Researcher: The target is an NAD(P)H-dependent oxidoreductase from Verrucomicrobiae, possibly just one domain. Its site mixes greasy side chains with charged ones, so how does a binder bury the first without stranding the second? We start from a 63-residue minibinder with two helices.

Target: MKFAILNTNLTPGGKPATLAETLASLFADAGHAVAPIHLGALDLPACDGHLCYQNAATISLTETLAAVDAILLVSPIYNYDLNAAAKNLIELTGNSWRGKAVGLVCLAGAHRSYLAPLAFLNSLAMDYRCLVSPRYVYVTRADFENGHELPREGEIHKRLRFLANEMPVLAEAAAKIATFERF

Starting binder: MDEKEKELEKIEIIFEILFKSVIEDMEKDAENHDVDPEELEEFKNQMKQIYKFQFEIIREKFS

Here is the predicted structure of the unmutated complex.
């Protein structure tokens, strides 16, 4: 199967990159194709409802997402939601998400924010009919060692492994459901 | 009962089993991350509601 690993943090490196890279390695080690995507490395426009859809980076990203079996989001939590880049991503590429299995990994800031992704998950499920993984991985700064290192024997690495093992099952379910739809 | 409904019931059972396993893990995760018990309960309830509506919406496509 093919999985997109979307890092929505706009700066390179850091804890979000560690999470995205760890998750990408888990899928690759299981024999899946991985499309790692860092939004900060793309020249995406802000969605204006018009010319943004003609932008080459928007078109390329939309085609990449349309071709994968499932999507994994890795996002910081900003203002009790995913970051603005994650929202812009959905506005730009939304049709390519339709019916996809989606898993979510969120990195909290300084404040408790466990409920932060609920609005985003609800939008994916209700608007795009995404099969949202029940395994939401909530990560805090305290889960890292030596700056940005994620302990291999830690609880977060274990939960990322569970997510990576579960997502192929969800992707197969999503593909099967897609054969039932009337147009 | 048509084959689409039988297949959807299998998928729904897979989600129920997965969600039960995740709920058990969420309680340990909440303790490790100092999550407010009321926030944890709200998250569980909202996720249950999301799955209920997902499968209702999927079934409506069969009728």
């Amino acid at each position: 199967m093919k999985f997109a690993i979307l890092n929505t943090n706009l700066t390179p490196g850091g804890k979000p990159a560690t999470l995205a890279e760890t998750l990408a390695s888990l899928f690759a080690d299981a024999g899946h194709a991985v499309a790692p995507i860092h939004l900060g490395a793309l020249d995406l426009p802000a969605c204006d409802g018009h010319l943004c859809y003609q932008n080459a980076a928007t078109i390329s990203l939309t085609e990449t997402l349309a071709a994968v079996d499932a999507i994994l989001l890795v996002s910081p939590i900003y203002n009790y939601d995913l970051n603005a880049a994650a929202k812009n991503l959905i506005e730009l590429t939304g049709n390519s998400w339709r019916g996809k299995a989606v898993g979510l990994v969120c990195l909290a800031g300084a404040h408790r924010s466990y409920l932060a992704p609920l609005a985003f998950l609800n939008s994916l499920a209700m608007d795009y009919r995404c099969l949202v993984s029940p395994r939401y991985v909530y990560v805090t700064r305290a889960d890292f060692e030596n700056g940005h290192e994620l302990p291999r024997e830690g609880e977060i690495h274990k939960r990322l492994r569970f997510l990576a093992n579960e997502m192929p099952v969800l992707a197969e379910a999503a593909a099967k459901i897609a054969t039932f739809e009337r147009f | 009962m048509d084959e689409k409904e039988k297949e959807l019931e299998k998928i729904e059972i897979i989600f129920e089993i997965l969600f039960k396993s995740v709920i058990e893990d969420m309680e340990k995760d909440a303790e490790n991350h100092d999550v407010d018990p009321e926030e944890l309960e709200e998250f569980k309830n909202q996720m249950k509601q999301i799955y209920k509506f997902q499968f209702e919406i999927i079934r409506e496509k069969f009728s």

Modeller: All structures and outcomes here are computed, not measured. Each mutant changes the binder and is compared with the running best.

Researcher: Loop residue Asp34 only grazes target Arg112. If the running best acquires aspartate 34 to glutamate, which way does binding move?

Modeller: Probably nowhere. Glu34 finds no lasting contact, so little seems at stake.

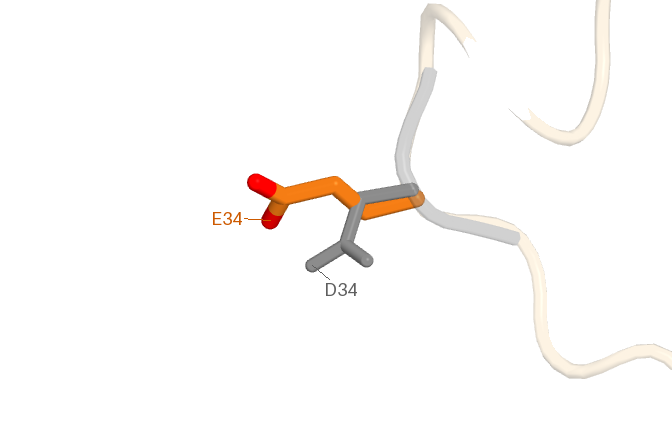
Aspartate 34 to glutamate, with no target residue near enough to draw; close-ups show old side chains gray, new ones orange and target residues blue. Throughout, dashed lines are the polar contacts of just the one model drawn; the discussion ignores those that don't recur across predictions.

Researcher: On helix 2, Leu40 rests on target Tyr114 and Phe53 on target Met126. Does leucine 40 to tyrosine with phenylalanine 53 to isoleucine make a stronger binder?

Modeller: No, it is predicted to be equivalent. Both replacements keep those partners, suggesting some freedom of shape.

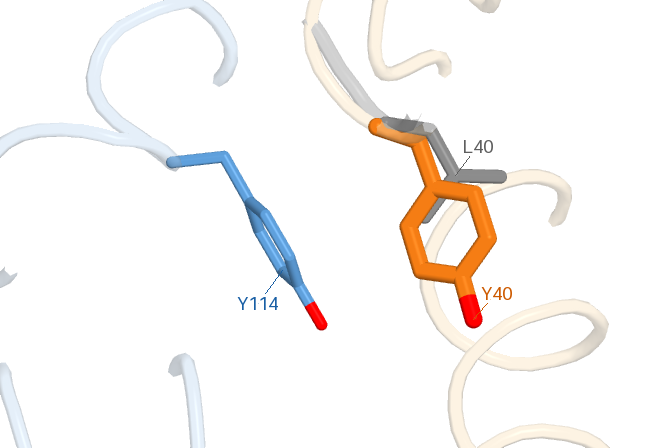
Leucine 40 to tyrosine, with target Tyr114.

Researcher: Leu8, on helix 1, lies against target Ile177. What does leucine 8 to arginine do to the interaction?

Modeller: It loosens the modelled interaction. Arg8 makes no steady contact; a charged tip probably suits that greasy neighbour poorly.

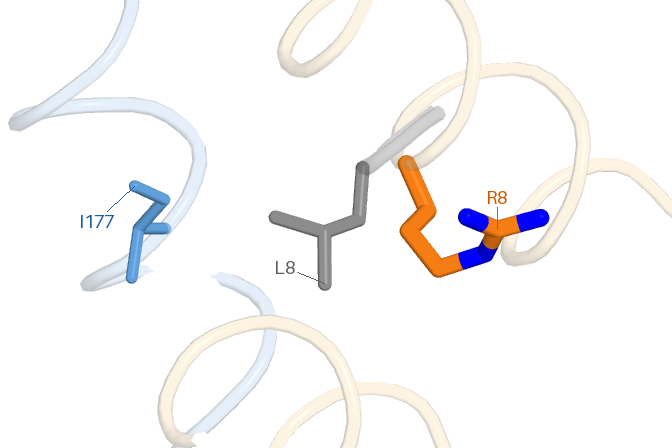
Leucine 8 to arginine, with target Ile177.

Researcher: Phe15 in helix 1 touches target Leu131 and Leu170. Tyr51 in helix 2 meets target Pro134 and hydrogen-bonds to the backbone of target Val132 and Ser133. Does phenylalanine 15 to leucine with tyrosine 51 to asparagine retain, exceed or fall short of the running best's binding?

Modeller: It falls short in the prediction. Leu15 only brushes the target and Asn51 loses its hold. Either lost ring could be responsible.

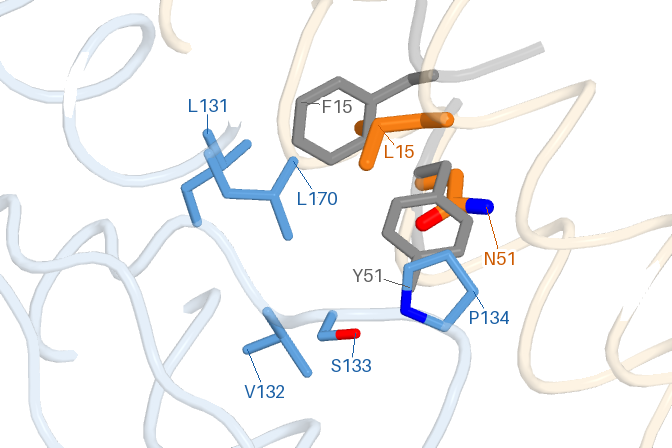
Phenylalanine 15 to leucine and tyrosine 51 to asparagine, with target Leu131, Val132, Ser133, Pro134 and Leu170.

Researcher: Ile11 in helix 1 sits against target Ala173, Lys176 and Ile177. Where would isoleucine 11 to methionine take binding?

Modeller: Downward, most likely. Met11 keeps the other partners but loses Ala173, which a compact, branched side chain may fit better.

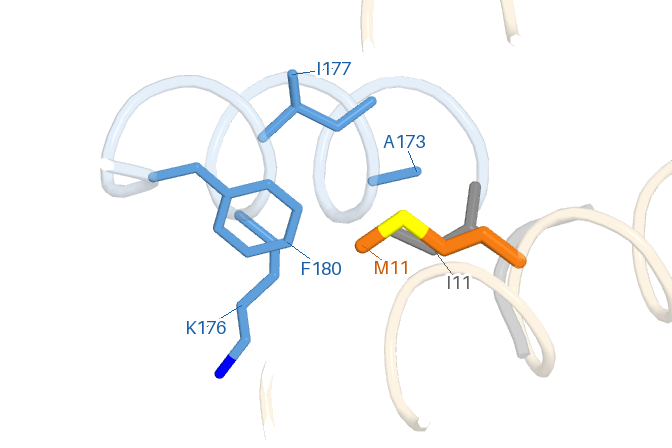
Isoleucine 11 to methionine, with target Ala173, Lys176, Ile177 and Phe180.

Researcher: Asp25 in helix 1 forms salt bridges with target Arg135 and Arg159, though target Glu155 is close. Is the aspartate 25 to valine mutant stronger?

Modeller: No, it is predicted to be weaker. Val25 touches Arg159 but cannot pair with either arginine's charge, the likely cost.

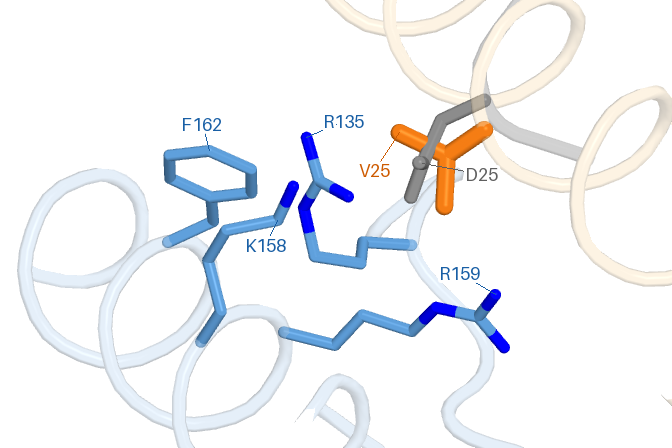
Aspartate 25 to valine, with target Arg135, Lys158, Arg159 and Phe162.

Researcher: Met47 in helix 2 skims target Leu118, Leu121, Ser133 and Pro134. What does methionine 47 to threonine do?

Modeller: Nothing notable; the computed interaction holds. Thr47 still skims both leucines, so methionine apparently adds little.

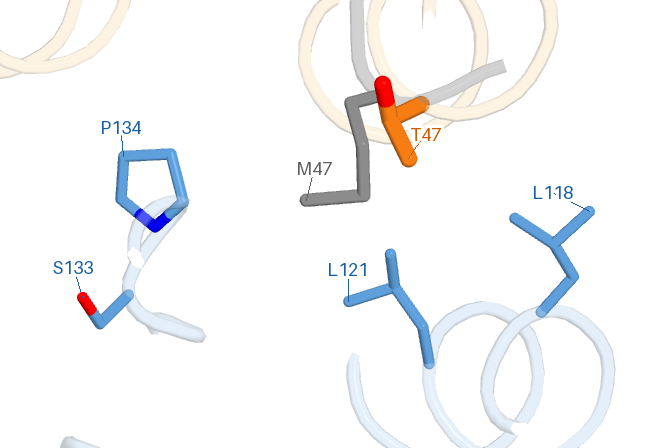
Methionine 47 to threonine, with target Leu118, Leu121, Ser133 and Pro134.

Researcher: Asp25 bridges those target arginines, and Glu42 in helix 2 leans on target Leu115. How does aspartate 25 to arginine with glutamate 42 to lysine compare with the running best?

Modeller: Its predicted binding falls far short. No reliable pose emerges, so new contacts are unknown. Repulsion from the arginines is plausible, but this mutant cannot separate the substitutions.

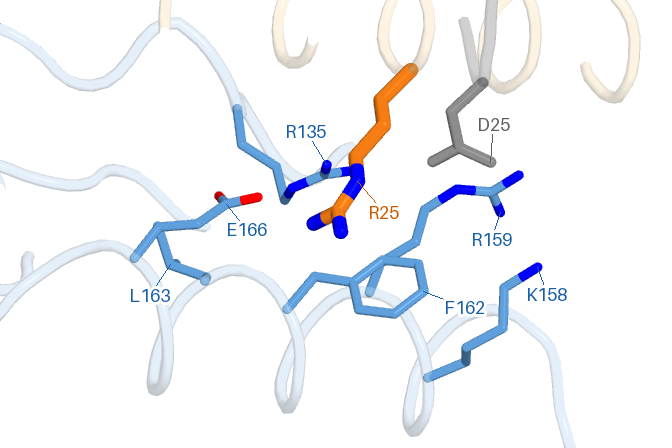
Aspartate 25 to arginine, overlaid on the running best's pose, with target Arg135, Lys158, Arg159 and Glu166.

Researcher: In helix 2, Ile50 touches target Asn122 and Ile58 touches target Ile177. Which way would isoleucine 50 to leucine with isoleucine 58 to valine move binding?

Modeller: It probably stays flat. Leu50 shifts to target Ala125, while Val58 keeps Ile177 and adds target Phe180. These look like even trades.

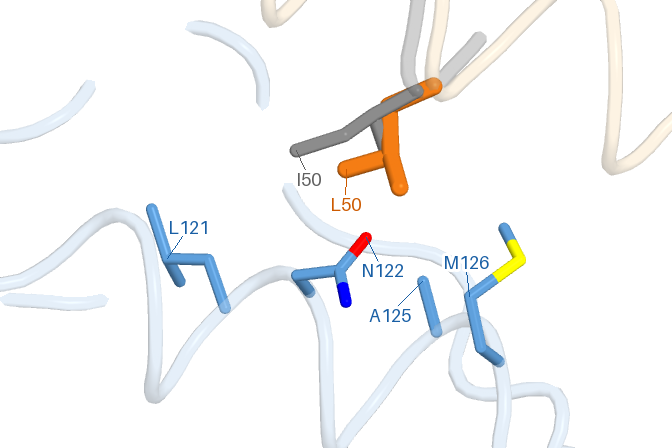
Isoleucine 50 to leucine, with target Leu121, Asn122, Ala125 and Met126.

Researcher: Phe15 contacts target Leu131 and Leu170, while terminal Ser63 has no regular partner. Is phenylalanine 15 to alanine with serine 63 to glutamate stronger?

Modeller: No, weaker by prediction. Glu63 reaches target Phe183, but Ala15 loses contact. The missing ring is the likelier cause, though it is not isolated.

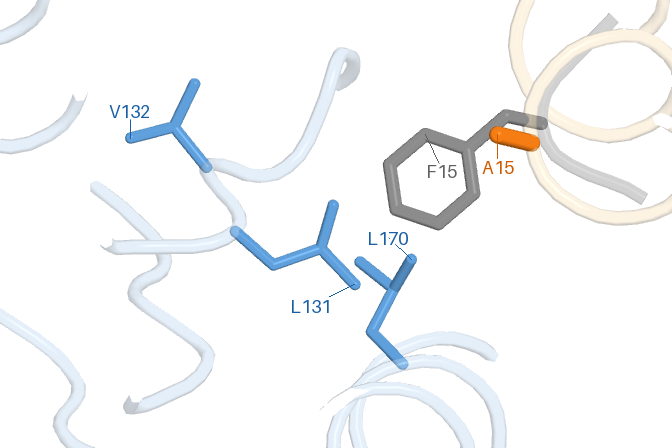
Phenylalanine 15 to alanine, with target Leu131, Val132 and Leu170.

Researcher: Loop residue His33 touches target Tyr138, Thr140 and Asp143, hydrogen-bonding to the last. Tyr51 has its bonds to the target backbone. What does histidine 33 to leucine with tyrosine 51 to tryptophan do?

Modeller: The predicted interaction holds. Leu33 keeps only Tyr138, and Trp51 has no stable contact. Those hydrogen bonds seem dispensable, though a new one from binder Asp29 to target Tyr114 may compensate.

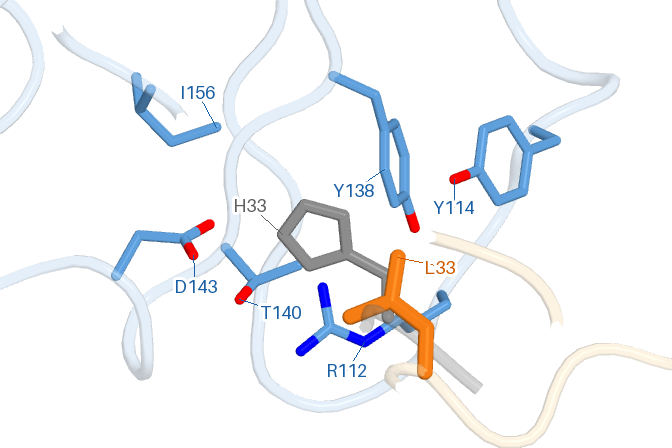
Histidine 33 to leucine, with target Tyr138, Thr140 and Asp143.

Researcher: Back to Leu8, against target Ile177. Does leucine 8 to lysine retain, exceed or fall short of the running best's binding?

Modeller: It is expected to fall short. Lysine loses the contact just as arginine does, suggesting this spot needs a nonpolar side chain.

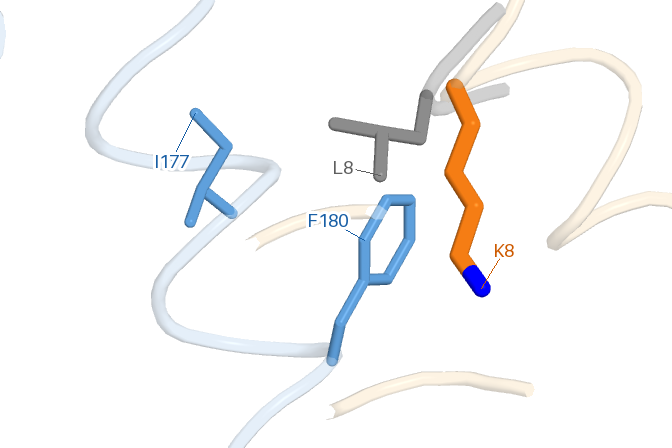
Leucine 8 to lysine, with target Ile177 and Phe180.

Researcher: Phe15 covers the target leucines and Asp25 pairs with the target arginines. Where would phenylalanine 15 to histidine with aspartate 25 to histidine take binding?

Modeller: Most likely downward. His15 leaves the leucines for target Pro134 and a hydrogen bond to target Val132's backbone. His25 hardly reaches Arg159. Both lost packing and lost salt bridges could contribute.

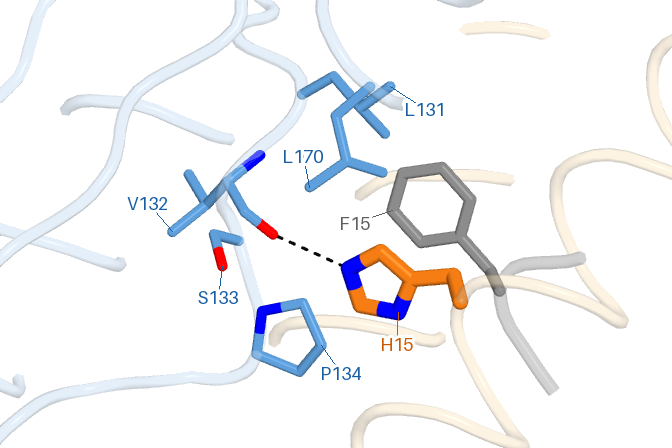
Phenylalanine 15 to histidine, with target Leu131, Val132, Pro134 and Leu170.

Researcher: Glu7 in helix 1 touches target Phe180 and forms a salt bridge with target Lys176. Glu39 in helix 2 has a salt bridge to target Arg112, a hydrogen bond to target Tyr80 and contact with target Leu115. Is glutamate 7 to phenylalanine with glutamate 39 to aspartate stronger?

Modeller: Yes, it is predicted to be stronger and becomes the running best, with both substitutions carried forward. Phe7 spreads across target Ala173, Lys176, Ile177 and Phe180, while Asp39 keeps only Leu115. Burying that largely nonpolar patch may outweigh the lost polar bonds, but neither substitution is tested alone.

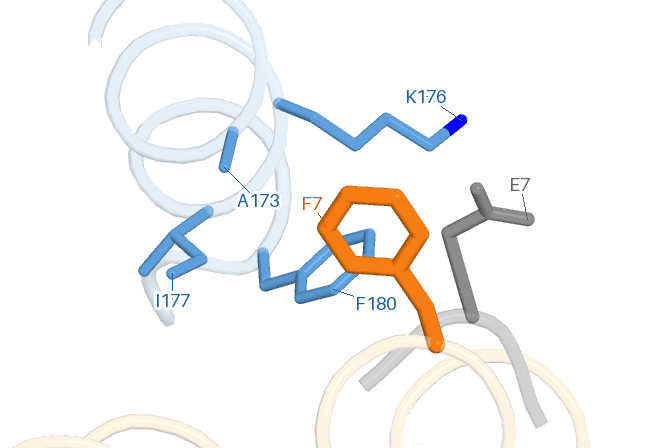
Glutamate 7 to phenylalanine, with target Ala173, Lys176, Ile177 and Phe180.

Researcher: Phe15 now touches target Leu131, Val132, Pro134 and Leu170. Nearby Leu18 touches target Pro134, Glu166 and Leu170. What does phenylalanine 15 to tryptophan with leucine 18 to alanine do?

Modeller: It loosens the predicted interaction. Trp15 keeps Pro134 and hydrogen-bonds to Val132's backbone but loses both leucines, and Ala18 makes only glancing contacts. Poorer hydrophobic packing at either position could explain it.

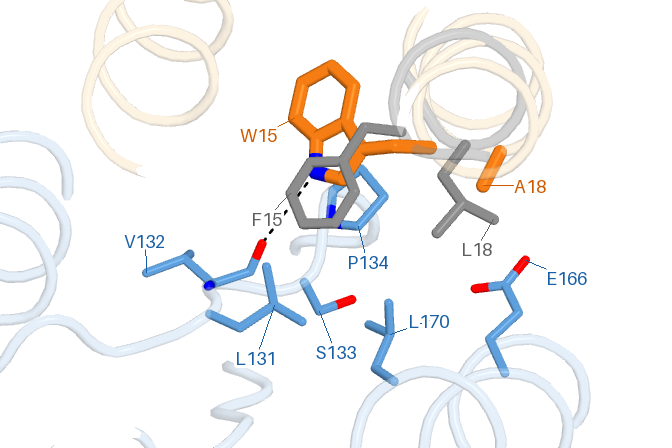
Phenylalanine 15 to tryptophan and leucine 18 to alanine, with target Leu131, Val132, Pro134, Glu166 and Leu170.

Researcher: Asp25 still bridges target Arg135 and Arg159, with a backbone hydrogen bond to the latter. How does aspartate 25 to arginine alone compare with the running best?

Modeller: It falls far short in modelled binding. Arg25 pairs with target Glu155 but sits near the positive charges of target Lys158 and Arg159. As with valine and histidine, the arginine bridges vanish, and here repulsion probably adds to the cost.

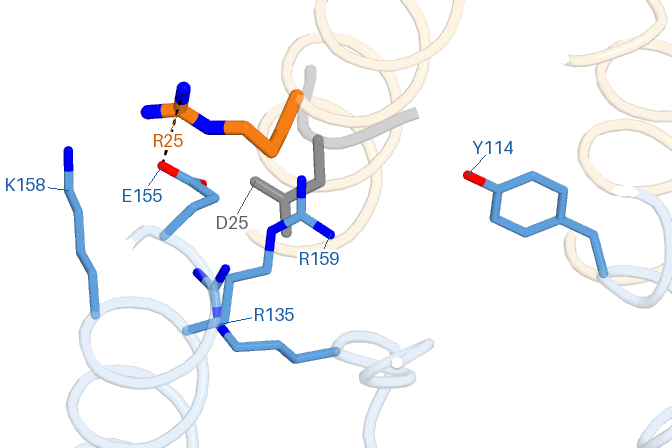
Aspartate 25 to arginine, with target Arg135, Glu155, Lys158 and Arg159.

Researcher: Ile50 now rests on target Leu118 and Asn122. If the running best acquires isoleucine 50 to phenylalanine, which way does binding move?

Modeller: Upward, most likely, making this mutant the running best. Phe50 keeps both partners and adds target Leu121, Ala125 and Val132. The ring seems to fill a mostly hydrophobic hollow that isoleucine and leucine only partly occupy.

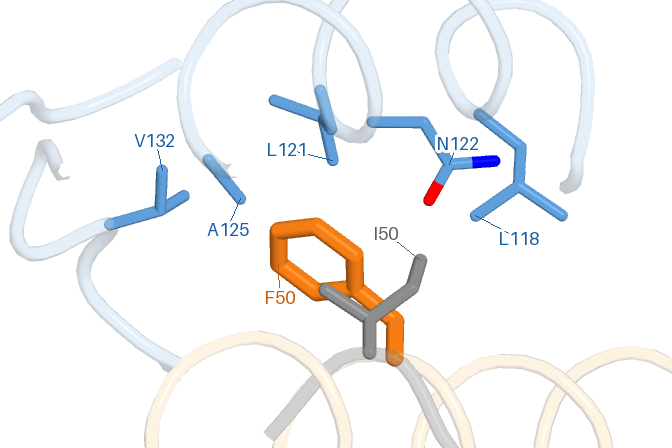
Isoleucine 50 to phenylalanine, with target Leu118, Leu121, Asn122, Ala125 and Val132.

Researcher: Ser21 in helix 1 hydrogen-bonds to target Arg135, and loop residue Val35 touches target His111 and Tyr114. Is serine 21 to lysine with valine 35 to methionine stronger?

Modeller: No, it is computed to be weaker. Lys21 loses the hydrogen bond and brings positive charge near Arg135, while Met35 keeps only Tyr114. Either could matter.

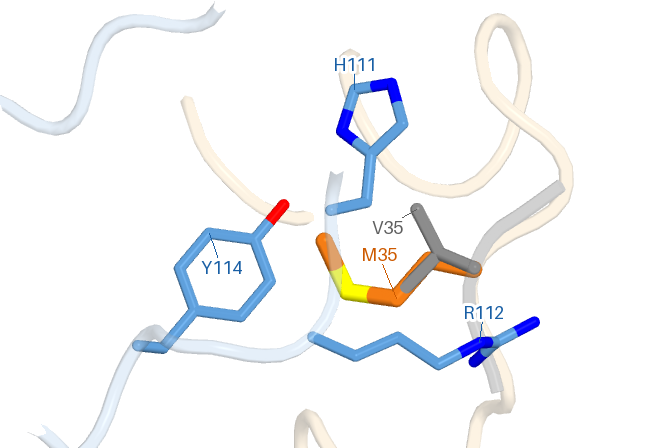
Valine 35 to methionine, with target His111, Arg112 and Tyr114.

Researcher: Which design is best overall?

Modeller: The one carrying glutamate 7 to phenylalanine, glutamate 39 to aspartate and isoleucine 50 to phenylalanine. It is predicted to bind far better than the start, with a confidently modelled interface.

Final binder: MDEKEKFLEKIEIIFEILFKSVIEDMEKDAENHDVDPEDLEEFKNQMKQFYKFQFEIIREKFS

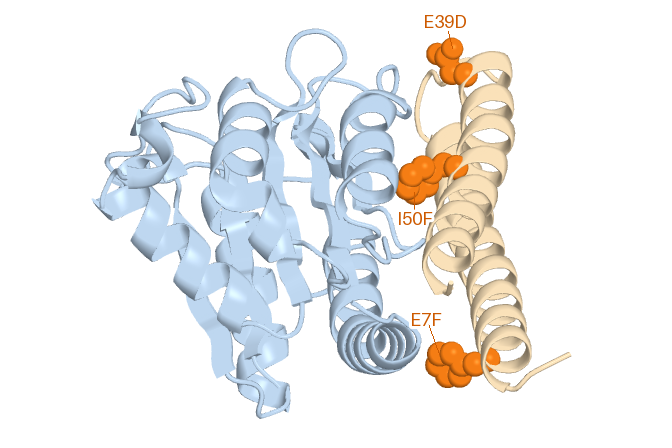
The final complex, with the target pale blue, the binder pale orange and side chains that differ from the start as orange spheres.

Researcher: What does this target want from a binder?

Modeller: The predictions favor broad hydrophobic coverage plus a well-placed acid. Binder Phe50 fills the space around target Leu121 and Val132, and binder Leu8, Ile11 and probably Phe7 suit the target helix from Ala173 to Phe180. Binder Phe15 is worth keeping against target Leu131 and Leu170, although its replacements always come with a second substitution. Binder Asp25 supplies the negative charge for target Arg135 and Arg159.

Binder positions 34 and 47 look tolerant, as do 40, 53 and 58 among the hydrophobic residues tried. The predictions argue against positive charge at binder position 8, methionine at 11, and losing the acid at 25, above all to arginine.